Substitutions in a minibinder against Hcp

The target was the type VI secretion system tube protein Hcp, from the TACK group.

Target sequence: MSFSVIYAARKTIVKVDQEDLKGVQSIEFTVTRNVIRRSSTGSDEAPAISYGKLEVLGKIKVLSSSPTLDQKLLAEEIEPFQIMVQITTGEGQTVTITFHECVIESKQLEMEANNVAVSVYNFSATKVEITT

Starting minibinder sequence: VDELDEALAHIPEELRELFLALFEVFRADPDDVVYVDDDGDQYFFHFGGNRFYIVDVNTVTVRINFDDQ

Modelled complex:
Amino acid sequence: MSFSVIYAARKTIVKVDQEDLKGVQSIEFTVTRNVIRRSSTGSDEAPAISYGKLEVLGKIKVLSSSPTLDQKLLAEEIEPFQIMVQITTGEGQTVTITFHECVIESKQLEMEANNVAVSVYNFSATKVEITT
Amino acid sequence: VDELDEALAHIPEELRELFLALFEVFRADPDDVVYVDDDGDQYFFHFGGNRFYIVDVNTVTVRINFDDQ
């Protein structure tokens, strides 16, 4: 038995390292468990199957563009950074979602129906952590 | 609640704690909604207005929309 429960809008803060990001429209992330298969070619042992670590991939949609994320994307040296998302609910509860060791993988420009441009930044992270 | 337990069983154990932490924070009312896809491999959770959680067999997807951006 299922039904939808709808809550009032909340305050959300997004930081890249210590800098607030402006104009964030949405954040989406996926966490996938990868399966690692190792061949025993050149060995008499049977093949082994193991689970790899969790893969974290995300998307940040930003109105127009983010100079901060553009700098991360265009940097010649890859320096992983932190993304923090803090959400305060209408009840005053706060949750923090922290993405560790992020790297910006790509950027796409999207045009909305009203000709407003948004940029989608794709990132990867080694870990996502949720704290209250 | 039976639908929530069934959906949690499809979530890999490593991700289950993450999902439950999000679930606890986003609800302001004790009742929450689980919507099951026709093929049983996808679950949609709707709470907190325009926020969604989509769960697949080996993948948890979380989307957070910002209303005032």

Every structure here was modelled, and every verdict on binding was a prediction from those models rather than a measurement.

Given Arg27Leu/Asp32Ser/Thr61Val, the binder was predicted to hold the target about as well as before. The substitutions removed charges from its second helix and the following loop, and a hydroxyl from its fourth strand. Neither version could be placed reliably on Hcp, and the starting design remained the incumbent, the best so far and the parent of the next mutant.

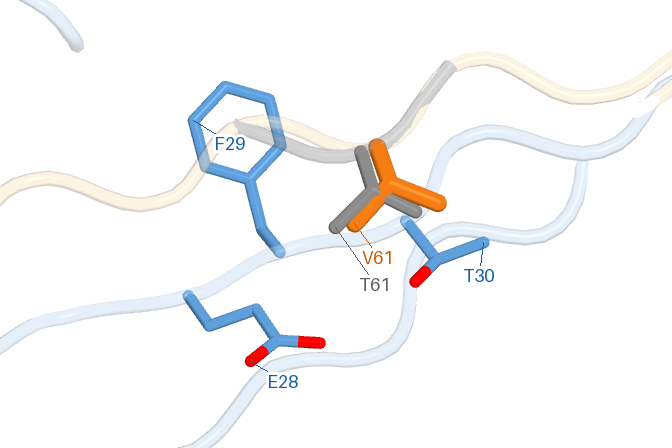
Thr61Val near target Glu28, Phe29 and Thr30, with the old side chain in gray, the new one in orange and target residues in blue. Only one of the repeated predictions is pictured each time, with dashes for its possible hydrogen bonds; some don't hold up in repeat predictions, and the text doesn't count them.

Ala21Thr was expected to leave the strength of the complex essentially unchanged. It put a small, branched, polar side chain on the second helix, but the binder still had no settled position from which to read contacts.

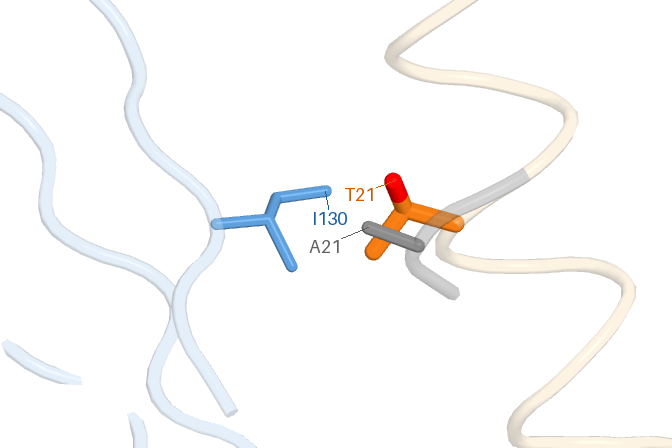
Ala21Thr beside target Ile130.

For Thr59Arg, predicted binding was flat. A long, positively charged side chain on the fourth strand was not enough, by itself, to define how the two proteins met.

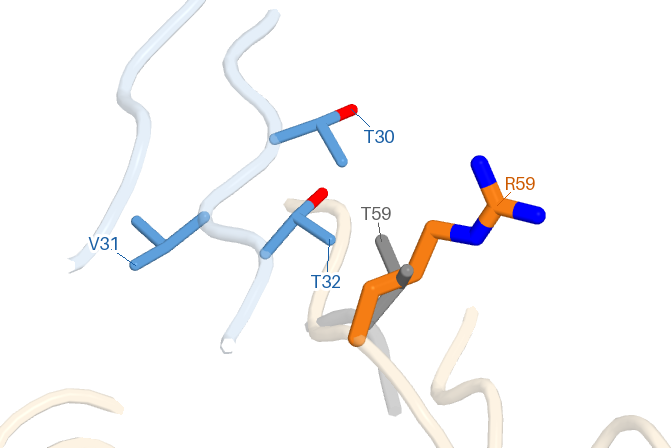
Thr59Arg with target Thr30, Val31 and Thr32.

With Asp31Ala/Val33Asp/Asn58Ile, the binder was predicted to bind worse. All three sat in loops, where they moved a negative charge along the chain and replaced an amide with a hydrocarbon. The docking was too uncertain to explain the loss.

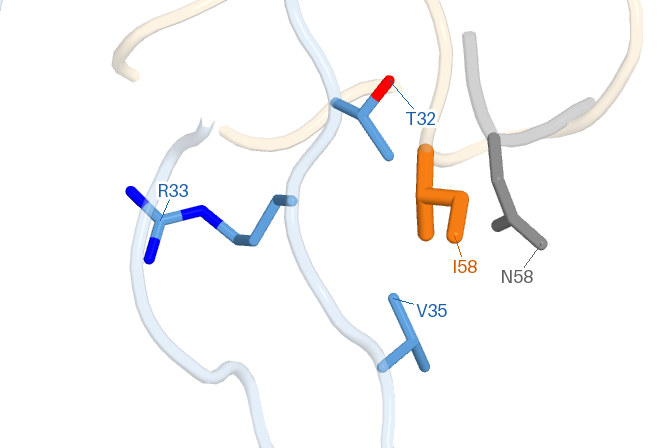
Asn58Ile with target Thr32, Arg33 and Val35.

Val33Glu/Arg63Lys/Ile64Leu was expected to make the complex neither stronger nor weaker, although contacts could now be read. On the fourth strand, Lys63 lay against target Glu28, and Leu64 made a backbone hydrogen bond with target Ile27. In the loop, Glu33 only grazed target Phe3. A clearer placement brought no advantage, so the incumbent stayed.

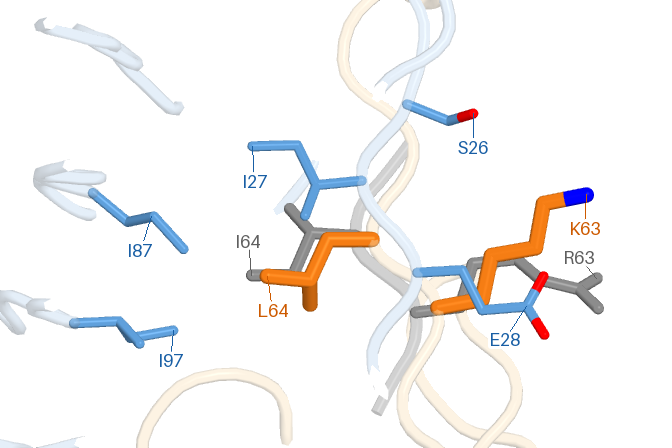
Ile64Leu and Arg63Lys among target Ser26, Ile27, Glu28, Ile87 and Ile97.

The call for Thr61Ile was no real change in computed binding. Isoleucine kept the branched shape that suits a strand and rested against target Glu28 and Thr30, but those polar neighbours may have offered little reward for a greasier side chain.

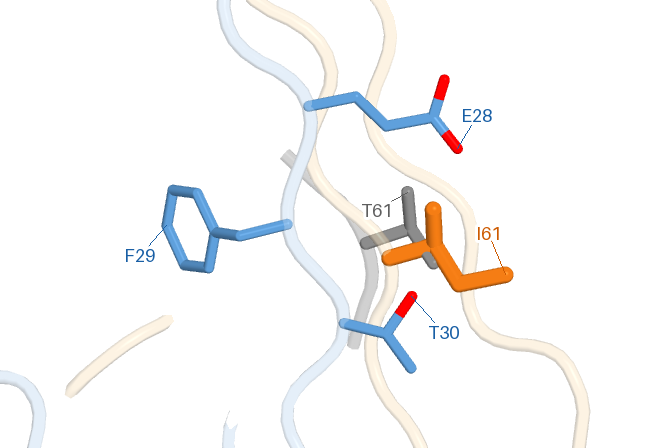
Thr61Ile with target Glu28, Phe29 and Thr30.

A binder carrying Asp29Met was predicted to bind much like the incumbent. At the end of the second helix, methionine leaned on target Arg10, a contact that offered packing but no opposite charge for the arginine.

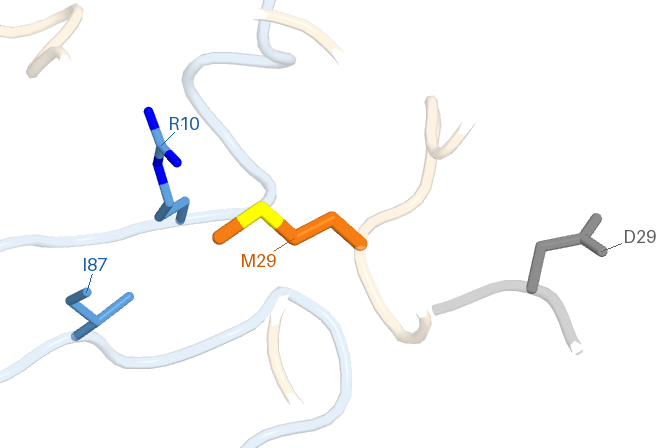
Asp29Met near target Arg10 and Ile87, with the old binder laid onto the new pose.

Glu3Asn/Leu18Ile/Ala28Leu was expected to weaken the complex. Asparagine in the first helix and isoleucine in the second were poorer helix formers than the residues they replaced, which might have mattered, but there were no dependable contacts to consult.

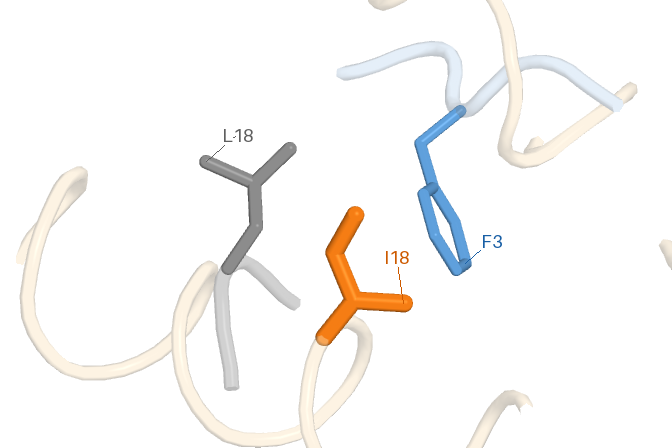
Leu18Ile near target Phe3, with the old binder superimposed on the new pose.

For Leu22Gln/Asn58Asp/Ile64Phe, predicted binding was down. This mutant made a hydrophobic helix position polar, charged a loop and added an aromatic ring to the fourth strand. Its position on Hcp was unresolved, and no single substitution could be blamed.

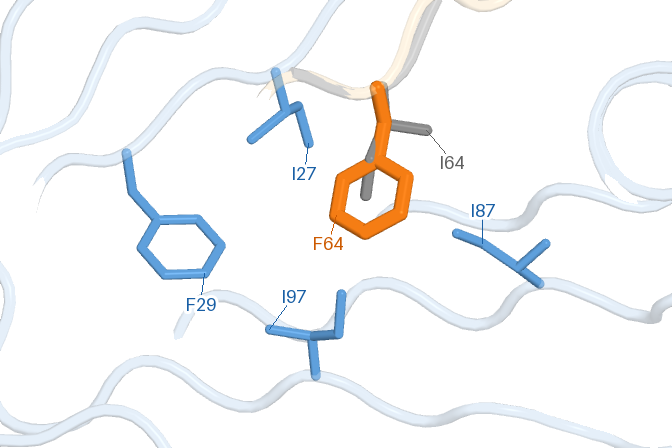
Ile64Phe among target Ile27, Phe29, Ile87 and Ile97.

Given Asp29Glu/Thr59Glu/Val62Ile, the binder was predicted to bind about the same. A longer acid on the second helix, with a new acid and a larger hydrophobic residue on the fourth strand, left the docking uncertain.

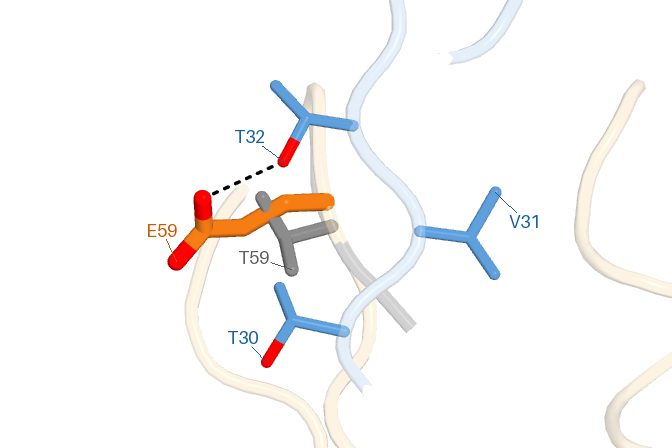
Thr59Glu with target Thr30, Val31 and Thr32.

Tyr35Phe/Thr61Ile/Arg63Gln was expected to leave affinity where it was. The first strand lost a hydroxyl, and the fourth lost both a hydroxyl and a positive charge. No trustworthy arrangement emerged, and the starting design was still the incumbent.

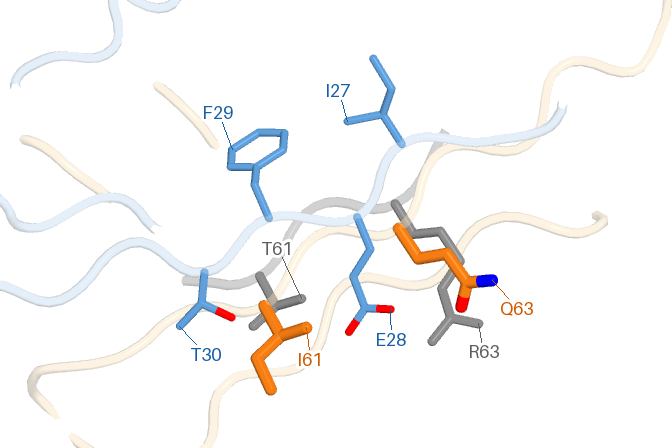
Thr61Ile and Arg63Gln along target Ile27, Glu28, Phe29 and Thr30.

The call for Pro30Phe/Thr59Arg/Val62Ile was a large rise in predicted binding. Unlike its parent, this mutant took up a definite position. Its loop residue Phe30 lay against target Arg10, plausibly because aromatic rings pair well with arginine. On the fourth strand, Arg59 touched target Thr30, while Ile62 both packed against target Phe29 and hydrogen-bonded to it, backbone to backbone, as neighbouring strands do in a sheet.

Thr59Arg had made no difference alone, and Val62Ile had appeared in a neutral mutant, but Pro30Phe was never tested separately. The credit therefore belonged to the combination, and all three were carried forward in the new incumbent.

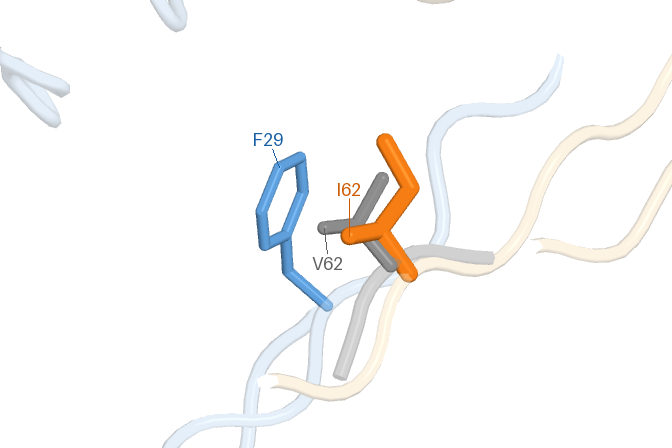
Val62Ile beside target Phe29.

With Glu14Asp, this binder was predicted to bind no differently. The acid, early in the second helix, formed a salt bridge with target Arg33 at either length, which probably explained the tolerance. Glutamate was retained.

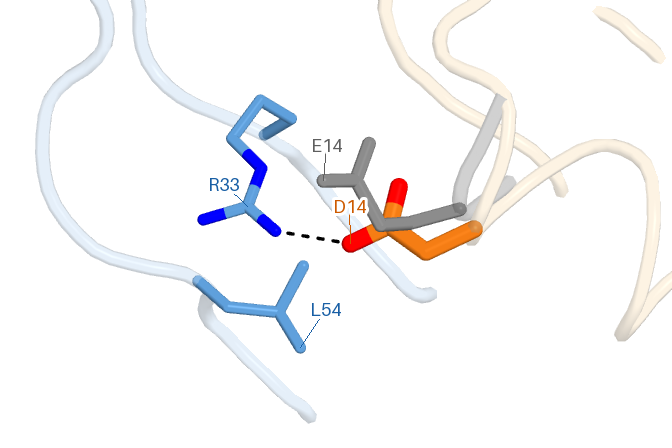
Glu14Asp with target Arg33 and Leu54.

Pro12Ala was expected to strengthen the complex, and it became the incumbent. Both residues rested on target Arg33 from the loop before the second helix, so the differences lay elsewhere. Binder Glu14 gained contact with target Leu54, and binder Phe26 with target Arg10. Binder Asp29 gave up target Thr89 and the backbone of Gly90 for a salt bridge to Arg10. Removing the rigid proline may have let the helix settle differently.

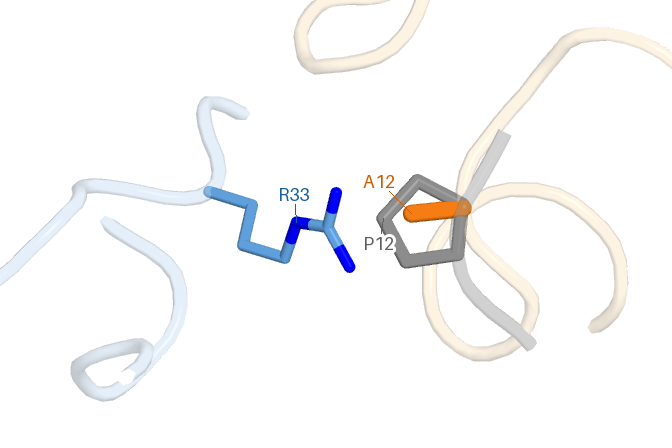
Pro12Ala beside target Arg33.

For Ala21Thr/Ile64Leu/Asn65Asp, predicted binding was up, and all three were kept. The local contacts hardly explained it. Thr21 touched target Ile130 as alanine had, Leu64 kept the backbone bond to target Ile27 but lost contact with Ile87, and Asp65, like asparagine, only brushed target Gln25 and Ser26.

Farther away, binder Val25 reached target Gln93, and binder Asp29 recovered target Thr89 and Gly90 while keeping its salt bridge. Perhaps that outweighed the contacts lost by binder Leu22, Phe26 and Phe66 with target Phe29, Arg10 and Val14, respectively. No one substitution could claim the gain.

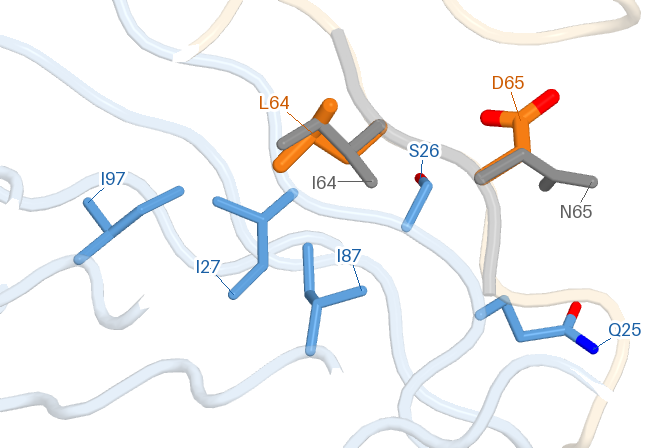
Ile64Leu and Asn65Asp among target Gln25, Ser26, Ile27, Ile87 and Ile97.

Given Glu14Asp, the new incumbent was predicted to bind worse. Aspartate preserved both the salt bridge to target Arg33 and the contact with Leu54. Elsewhere, however, binder Asp29 lost its bridge to target Arg10, and binder Asn58 lost a hydrogen bond to target Arg33. New contacts from binder Leu15, Leu64 and Asp68 to target Arg33, Ile27 and Thr12 apparently did not compensate. The same substitution had been neutral in a parent with no Asp29 bridge to lose, which may be why the outcomes differed.

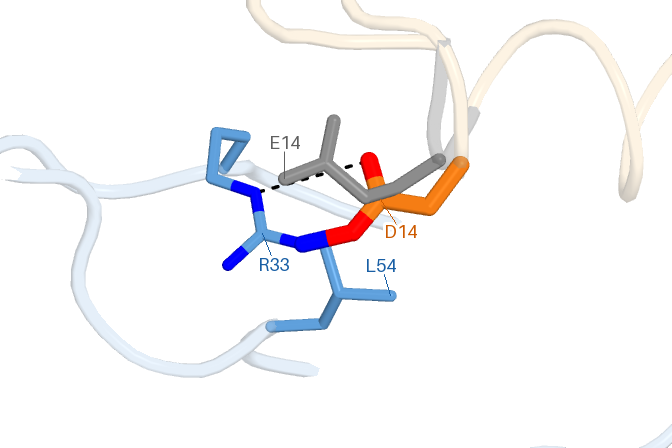
Glu14Asp with target Arg33 and Leu54.

Glu14Val/Asp29Glu/Leu64Thr was expected to weaken the complex greatly, and the binder no longer had a credible place on Hcp. Valine could not reproduce the salt bridge to target Arg33. Glutamate lengthened the acid that had fitted among target Arg10, Thr89 and Gly90, and threonine put a smaller, polar residue opposite target Ile27. Any of these could have contributed, and none was kept.

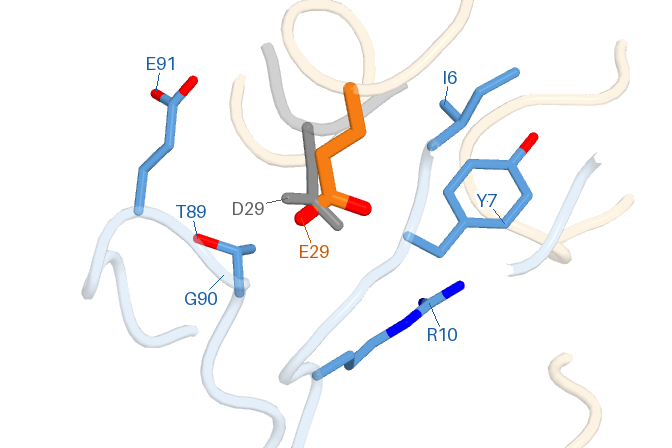
Asp29Glu near target Tyr7, Arg10, Thr89, Gly90 and Glu91.

The call for Leu15Phe/Asp29Glu/Asp65Ser was a steep fall in computed binding. On the second helix, Phe15 kept leucine's contacts with target Val31 and Leu54 and added Thr32 and Arg33. Yet binder Glu14, Leu18 and Val25 lost their packing against target Leu54, Val31 and Gln93, respectively, as though the ring had nudged the helix away. Glu29 held on to target Thr89 and Gly90 but lost the bridge to Arg10, while Ser65 merely skimmed the target. Both the added bulk and the broken charge pair were plausible causes, and the incumbent stood.

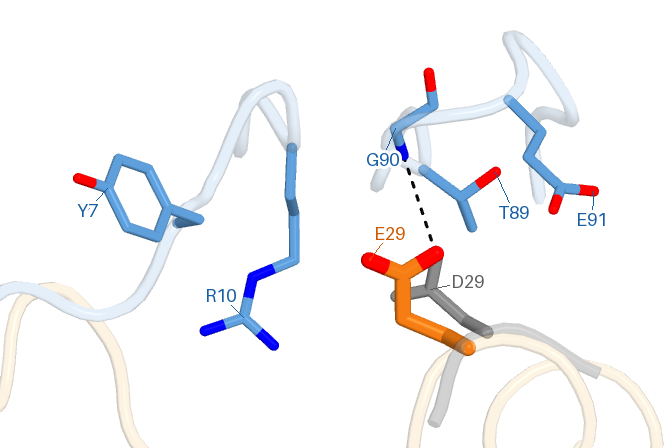
Asp29Glu with target Tyr7, Arg10, Thr89, Gly90 and Glu91.

With Glu6Lys, the binder was predicted to bind worse. Neither residue made a lasting contact with Hcp from this site on the first helix, so the interface gave no direct explanation. Reversing the charge might have affected the helix itself or longer-range electrostatics.

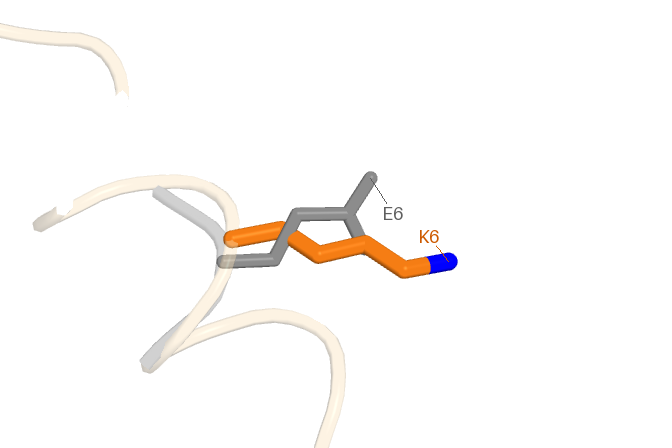
Glu6Lys, with no target residue close enough to be drawn.

The best design overall carried Pro12Ala/Ala21Thr/Pro30Phe/Thr59Arg/Val62Ile/Ile64Leu/Asn65Asp. It had a confidently modelled interface and was predicted to bind far better than the start.

Final sequence: VDELDEALAHIAEELRELFLTLFEVFRADFDDVVYVDDDGDQYFFHFGGNRFYIVDVNRVTIRLDFDDQ

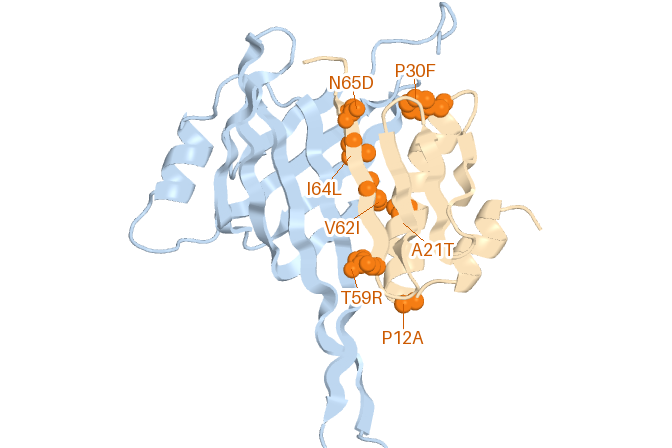
The whole final complex, with the target in pale blue, the binder in pale orange and the side chains that differ from the start as orange spheres.

What the predictions favored, first, was a binder strand paired with the target strand running from Gln25 to Arg33. Binder Asn58, Val60, Ile62, Leu64 and Phe66 supplied the backbone hydrogen bonds. Hydrophobic side chains added packing, with Ile62 on target Phe29 and Phe66 around target Thr12, Val24 and Ile27, while the binder's polar Arg59, Thr61 and Arg63 met target Glu28 and Thr30.

They also favored a largely hydrophobic helix face alongside that strand. Binder Leu15, Leu18, Thr21, Leu22, Val25 and Phe26 covered a target surface formed by Val31, Leu54, Ile87, Val95, Ile97 and Ile130. At each end of the helix, an acid met a target arginine: Glu14 paired with Arg33, and Asp29 with Arg10. In the flanking binder loops, alanine was preferred to proline at position 12, and an aromatic ring at position 30 was part of the largest predicted gain.

Once this interface had formed, the predictions argued against shortening binder Glu14 or reversing the charge at binder position 6. Less certainly, because the substitutions came in groups, they argued against removing the acid at 14, enlarging Leu15, lengthening Asp29 or making Leu64 polar. The favored binder kept its strand paired, its helix closely packed and both target arginines engaged at once.